# Side-chain changes in a nanobody against a DNA polymerase V subunit

The target is the autoproteolytic subunit of bacterial translesion error-prone DNA polymerase V.

Target sequence: MYYKASFSTKCYIPLVLSPVCAGFPSPATDYIDKKIDLNEYIVKHPEATFYVKCQGDSMLGAGIHPGDILVVDRSLIAANGNIVVAVVNGEFTVKKLIMRGKNIFLAAENQNYSDLLITECMEFEIWGVVTTVIHSV

Starting nanobody, numbered sequentially along the chain: QVQLVESGGGLVQAGGSLRLSCAASGYTSSIYKSGWYRQAPGKERELVAGIERRDGSAYYADSVKGRFTISRDNAKNTVYLQMNSLKPEDTAVYYCAAQARSSIPSAYWGQGTQVTVSS

Structure prediction before any mutation:
Amino acid sequence: MYYKASFSTKCYIPLVLSPVCAGFPSPATDYIDKKIDLNEYIVKHPEATFYVKCQGDSMLGAGIHPGDILVVDRSLIAANGNIVVAVVNGEFTVKKLIMRGKNIFLAAENQNYSDLLITECMEFEIWGVVTTVIHSV
Amino acid sequence: QVQLVESGGGLVQAGGSLRLSCAASGYTSSIYKSGWYRQAPGKERELVAGIERRDGSAYYADSVKGRFTISRDNAKNTVYLQMNSLKPEDTAVYYCAAQARSSIPSAYWGQGTQVTVSS
Repeated sequence: MYYKASFSTKCYIPLVLSPVCAGFPSPATDYIDKKIDLNEYIVKHPEATFYVKCQGDSMLGAGIHPGDILVVDRSLIAANGNIVVAVVNGEFTVKKLIMRGKNIFLAAENQNYSDLLITECMEFEIWGVVTTVIHSV
Repeated sequence: QVQLVESGGGLVQAGGSLRLSCAASGYTSSIYKSGWYRQAPGKERELVAGIERRDGSAYYADSVKGRFTISRDNAKNTVYLQMNSLKPEDTAVYYCAAQARSSIPSAYWGQGTQVTVSS
């Protein structure tokens, strides 16, 4: 299941730029008042970007959990090491693209799954490149 | 195996036009997605335009929308980038790229062609 990205209303919300991950927050003087619209921040090519809901757990090692929303950009040419949405024999899958010599593998980020070697007899296409994972806690 | 060769780059005054061509050879029937990327000195390579082989759907970076047009001629295995209303900011090396479904590396890149826009 996937949905094409579309937005017509900007929603600018403060981005806190204080050094929170440097220990503890400073109350006022380190606060940098900057606002972002999250759609603009994460969606670089709206006409080619889709939201895909993740099912399954083969990518847990990449921080992708069942129910996460994947931001998928179909305009990008996939490179080695990208996480991709691929179509293999008519079925969508989310895997890491590994290009090793003349071989192409779709790799899981989960020890319980095996890598898939793509052969010439398979229908194989990279549908899009995953650029962002939206994970609810 | 797919080889991509760009042509059409050069020096042009601001406001001018250029047309880039990307000729593909080899196992071109495996290509399902093509595009143009550019890289200015000191910057990362960025997508300029892309095109799907199946239905001709085209995509553009915001910075070039309305000025650039990507197109293809499948009989010649060639993808074009028509660049109009050029700005000095468009100065970069332009690379043709293709995505293929073969067991060869899934992405192919051309050697690049320089586009320089003088003010």

Every structure here, and every verdict on whether a change strengthens, weakens or maintains binding, is computed rather than measured.

## I104Y + S106P

In the binder's CDR3, I104 grazes target K102 and I104, while S106 grazes target L97, M99, I104 and I126. With I104Y + S106P, the predicted call is about the same binding.

The tyrosine rests against target K102 and the proline against target M99 and I104, apparently for no net gain. The starting nanobody remains the template, the best design so far on which each candidate is built.

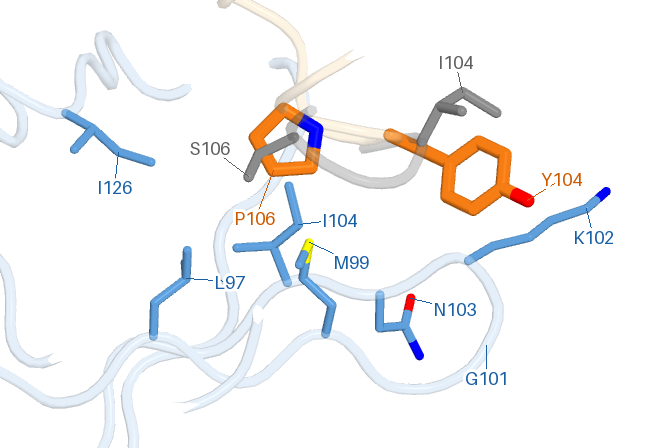
I104Y + S106P near target M99, K102 and I104, with old side chains gray, new ones orange and target residues blue. Only one of the repeated predictions is pictured each time, with dashes for its possible hydrogen bonds; the text counts only contacts that most of the models share.

## K33R

Consider K33R in CDR1, where the lysine hydrogen-bonds to the backbone of target R74 and lies against target I77. Relative to the template, predicted affinity is greatly raised.

The binder shifts, and R33 hydrogen-bonds to the backbone of target I126 and W127. Binder Y37 moves its hydrogen bond from the backbone of target I77 to that of S75. Arginine's branched array of donors probably suits this site well enough to outweigh the nearby positive charge of target R74. This candidate becomes the template.

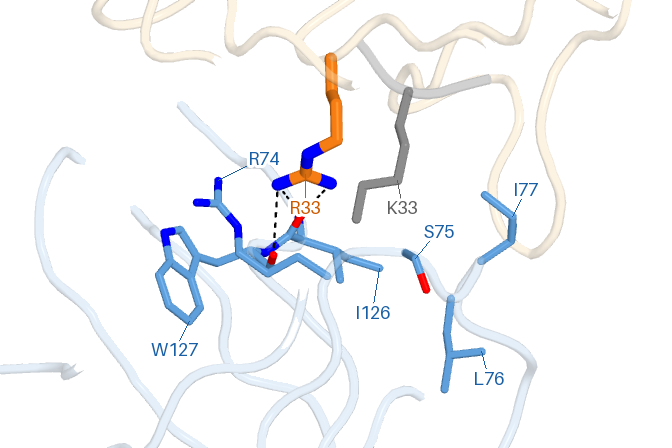
K33R beside target R74, I77, I126 and W127.

## I104E

Binder I104 now nestles against target L97, I104, F124 and I126. On the matter of I104E, predicted binding suffers severely.

The glutamate lies against target G101 and K102 instead. Giving up the hydrophobic patch is the likely cost in this version of the loop.

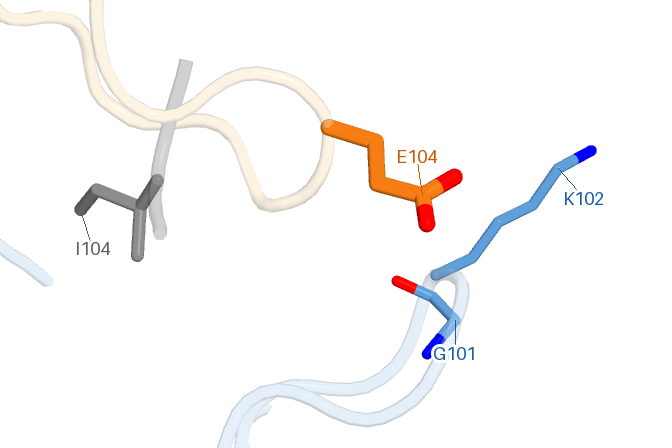
I104E near target G101 and K102, with the old binder overlaid on the new pose.

## A98G + I104E

Binder A98, in CDR3, has no steady target contact, while binder I104 occupies the hydrophobic patch. According to the prediction, A98G + I104E makes the binder far worse at holding the target.

No reliable bound arrangement emerges. Glycine may loosen the loop, but I104E already carries a large penalty alone.

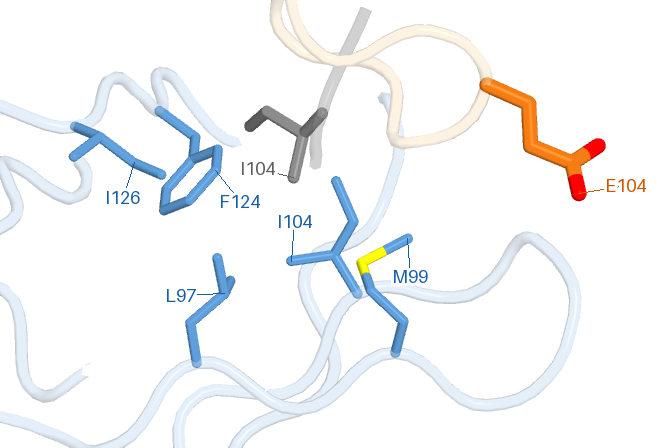
I104E near target L97, I104, F124 and I126, with the candidate overlaid on the template's pose.

## S103P

The binder is changed by S103P, at a CDR3 serine with no persistent target contact. What follows for predicted binding is impairment.

The proline meets target E120, but the binder shifts, losing the packing of its Y32 on target I126 and its E52 on target R74. Proline's rigid backbone may reshape the loop at the expense of these contacts.

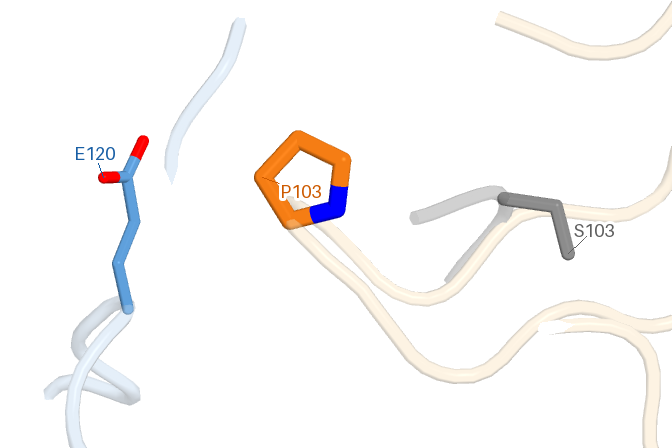
S103P beside target E120, with the old binder overlaid on the new pose.

## Y32R

Binder Y32, in CDR1, lies against target E125 and I126 and hydrogen-bonds to the I126 backbone. Upon Y32R, the complex is predicted to form far less readily.

The binder cannot be placed with confidence. Although target E125 offers an opposite charge, arginine probably cannot reproduce tyrosine's fit against this strand.

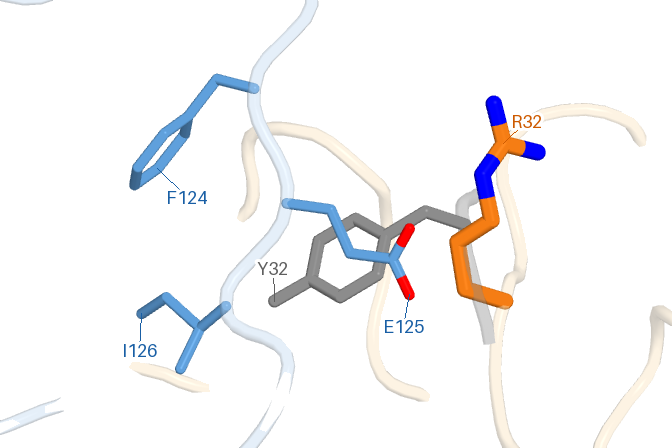
Y32R beside target F124, E125 and I126.

## I104E + P105K

Binder I104 contacts target L97, I104, F124 and I126, and its neighbor P105 contacts target A79 and M99. For I104E + P105K, the predicted call is greatly enhanced binding.

E104 rests on target K102, though near the like charge of target E120, and K105 only brushes target I104. Binder S103 gains a backbone-to-backbone hydrogen bond with target I104 and packs against target I118 and T119. Removing proline may let the loop settle in a way that accommodates glutamate, but P105K is not tested alone. Both changes join K33R in the template.

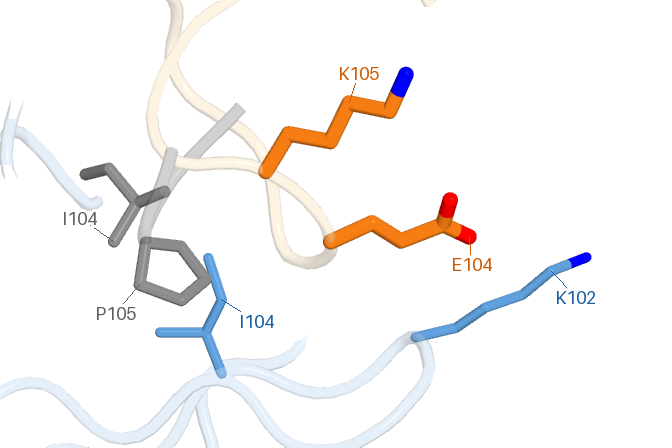
I104E + P105K near target K102 and I104, with the old binder overlaid on the new pose.

## E52W + S103E

Consider E52W + S103E. Binder E52, in CDR2, forms a salt bridge with target R74, while S103 bonds to the backbone of target I104 and touches target I118, T119 and E120. Predicted affinity falls far below the template's.

No dependable pose is found. Tryptophan cannot keep the salt bridge, and glutamate may repel target E120; either could be responsible.

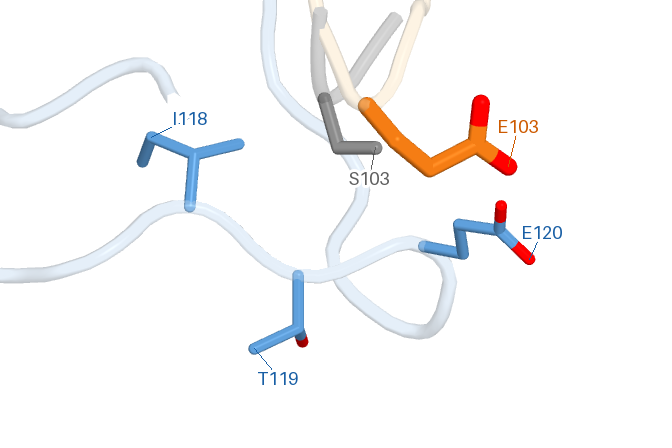
S103E near target I118, T119 and E120, with the candidate overlaid on the template's pose.

## R33K + K105P

Binder R33 bonds to the backbone of target I126 and W127, and K105 lightly touches target I104. When R33K + K105P restores both original residues, predicted binding suffers greatly.

The binder's placement is uncertain. It loses the arginine and again pairs E104 with P105, both unfavorable in earlier comparisons, so both changes probably contribute.

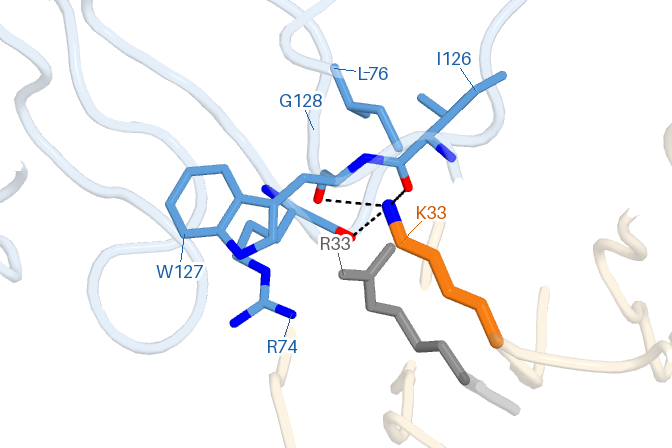
R33K beside target R74, I126 and W127.

## R33E + Q99M

Binder R33 holds the target backbone at I126 and W127, and Q99, in CDR3, leans on target I77. According to the prediction, R33E + Q99M leaves the binder much worse at holding the target.

There is no trustworthy pose to inspect. Glutamate might complement target R74, but it cannot donate arginine's hydrogen bonds, a plausible cause that cannot be separated from Q99M.

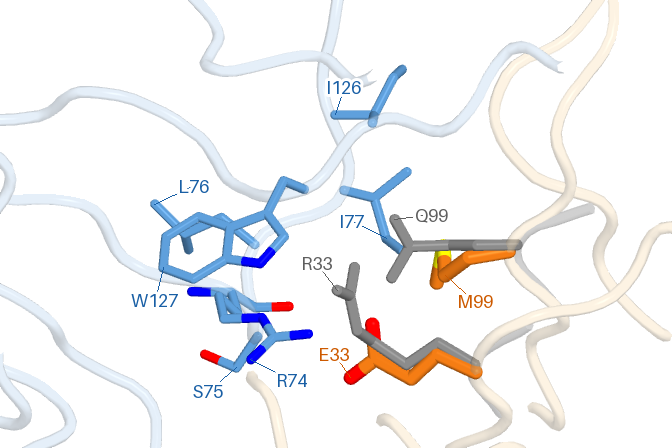
R33E + Q99M near target R74, I77, I126 and W127, with the candidate overlaid on the template's pose.

## S103A + S106A

The binder is changed by S103A + S106A. S103 pairs with the backbone of target I104, and S106 hydrogen-bonds to that of target A78. The predicted consequence is impaired binding.

A103 keeps the serine's packing against target I118, T119 and E120, while A106 skims target M99, I104 and I126. Both hydrogen bonds disappear, as does binder E52's salt bridge to target R74. Together these losses may outweigh the new backbone bonds made by binder R33 and Y37.

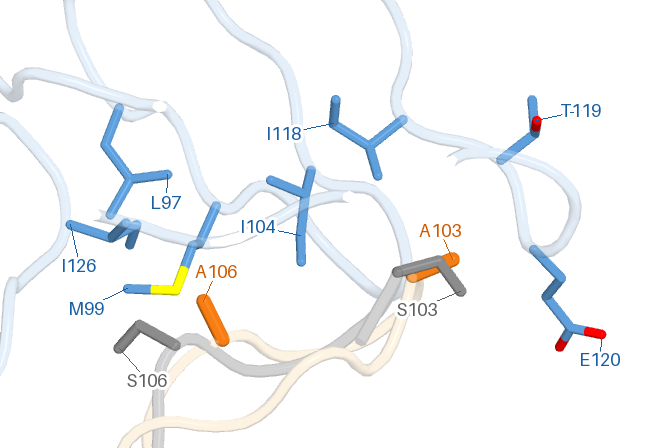
S103A + S106A near target M99, I104, I118, T119, E120 and I126.

## Y32H

The template's Y32 both packs against and hydrogen-bonds to the target strand carrying E125 and I126. Upon Y32H, the complex is expected to form much less readily.

Histidine touches target E125 but loses both interactions with I126, probably because it is too short to span the same distance.

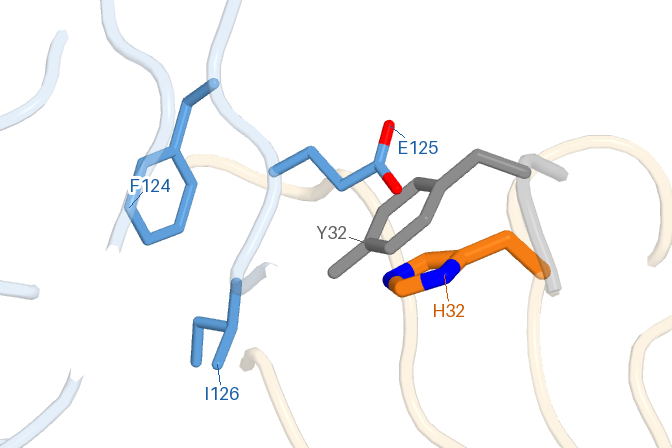
Y32H beside target F124, E125 and I126.

## R33Y

Binder R33 sits near the positive target R74 while bonding to the backbone of target I126 and W127. For R33Y, the predicted call is sharply reduced binding.

Tyrosine bonds to the backbone of target S75 and packs against S75 and I77, while binder S106 loses its bond to target A78. Relieving the charge repulsion apparently does not repay the loss of arginine's hydrogen bonds.

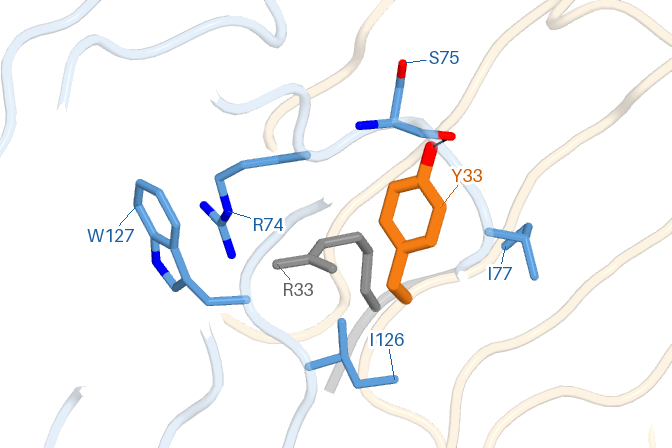
R33Y among target R74, S75, I77, I126 and W127.

## Y32F

Consider Y32F, which removes only the hydroxyl from the binder tyrosine lying against target E125 and I126. Relative to the template, predicted affinity is greatly lowered.

Phenylalanine keeps the packing on both residues but lacks the hydrogen bond to the I126 backbone. This suggests that the position needs a precisely placed hydroxyl, which arginine and histidine also lack.

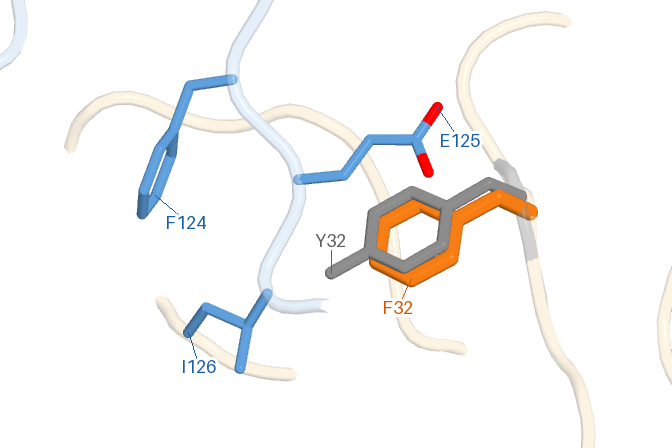
Y32F beside target F124, E125 and I126.

## A97D

Binder A97, at the base of CDR3, makes no consistent target contact. With A97D, predicted binding suffers heavily.

Aspartate only grazes target I77, and the binder shifts. Its R33 gains a salt bridge to target E125 but loses the bond to W127, and its Y37 and L47 lose their packing on target I77 and H45, respectively. A charge beside hydrophobic I77 may force this rearrangement.

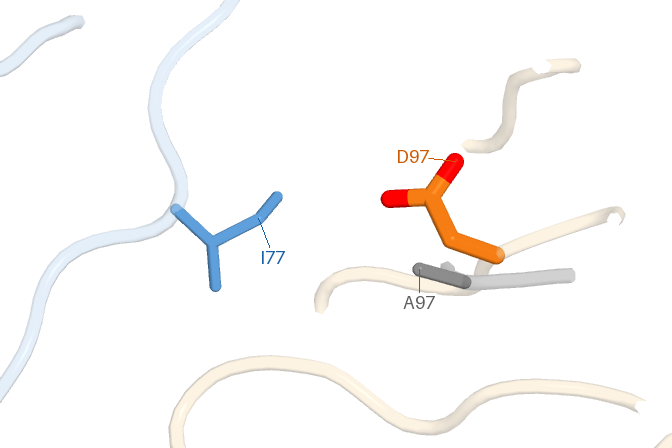
A97D beside target I77.

## S103R + K105P

Binder S103 pairs with the backbone of target I104, a residue that K105 brushes. According to the prediction, S103R + K105P makes the binder far worse at holding the target.

R103 forms a salt bridge with target E120 and P105 meets target M99, but the backbone pairing disappears and binder E104 leaves target K102. Proline next to E104 is again a suspect, though the arginine may share the blame.

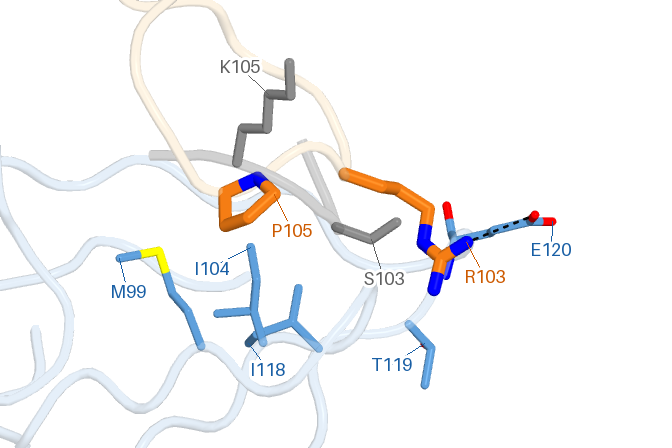
S103R + K105P near target M99, I104 and E120.

## Y59H + R101H

The binder is changed by Y59H + R101H. Y59, in CDR2, covers target E47, A48 and S75; R101, in CDR3, touches target E123 and forms a salt bridge with E125. What follows for predicted binding is severe impairment.

H59 scarcely reaches target E47 and R74, and H101 rests on target F124 without the salt bridge. Framework contacts with target H45 and E47 are also lost. The smaller, mostly neutral histidines may weaken both sites, but their shares are unresolved.

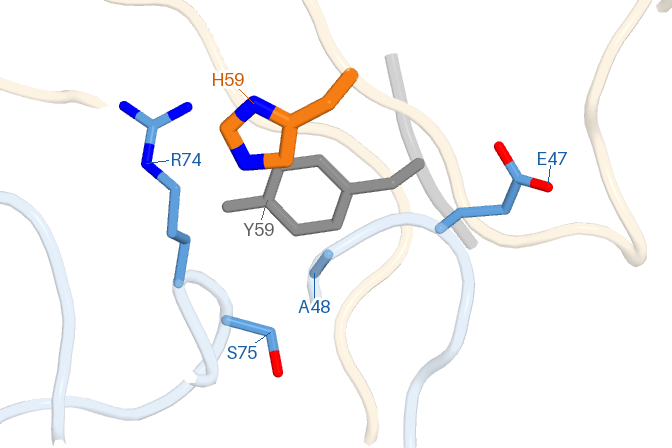
Y59H near target E47, A48, R74 and S75.

## S106T

Binder S106 hydrogen-bonds to the backbone of target A78. Upon S106T, the complex is predicted to form about as readily.

Threonine packs against target L97 and I126, perhaps offsetting the loss of both the A78 bond and binder S103's backbone bond to target I104. The template stays unchanged.

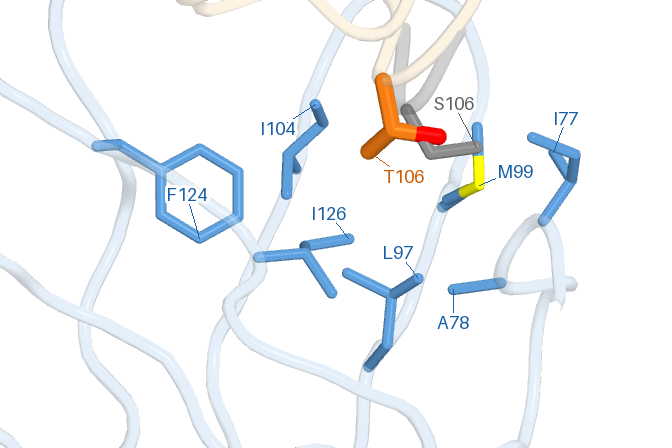
S106T near target A78, L97 and I126.

## K33R + I104E + P105K

The best design overall carries K33R + I104E + P105K. Its interface is modelled with confidence, and it is predicted to bind far better than the starting nanobody.

Final sequence: QVQLVESGGGLVQAGGSLRLSCAASGYTSSIYRSGWYRQAPGKERELVAGIERRDGSAYYADSVKGRFTISRDNAKNTVYLQMNSLKPEDTAVYYCAAQARSSEKSAYWGQGTQVTVSS

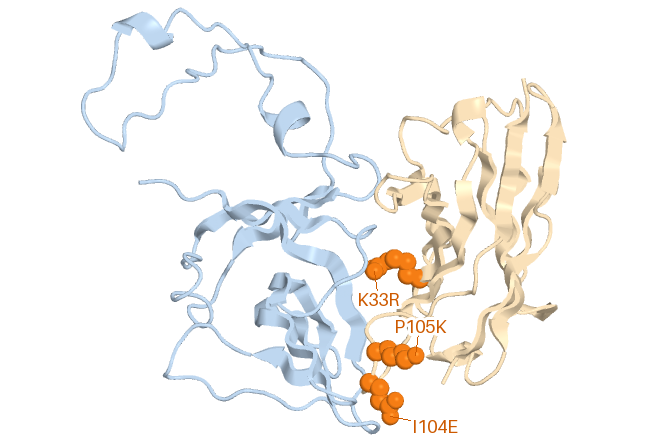
The whole final complex, with the target pale blue, the binder pale orange and the side chains changed by K33R + I104E + P105K as orange spheres.

Against this target, the predictions favor CDR1 side chains that hydrogen-bond to the backbone around target I126 and W127: tyrosine at binder position 32 and arginine at 33. Even the close relatives phenylalanine and lysine fall far short. In CDR3, they favor E104 together with K105, serine at 103, and serine or threonine at 106.

Around these, the favored design keeps salt bridges from binder E52, K65 and R101 to target R74, E47 and E125, respectively, with binder Y59 over target E47, A48 and S75, and binder Y37 and W109 against target I77. None of these binder residues is tested alone, so their individual importance is less certain. The predictions argue against aspartate at binder position 97, proline at 103, proline at 105 beside E104, and trading the CDR1 hydrogen bonds for an apparently better charge match.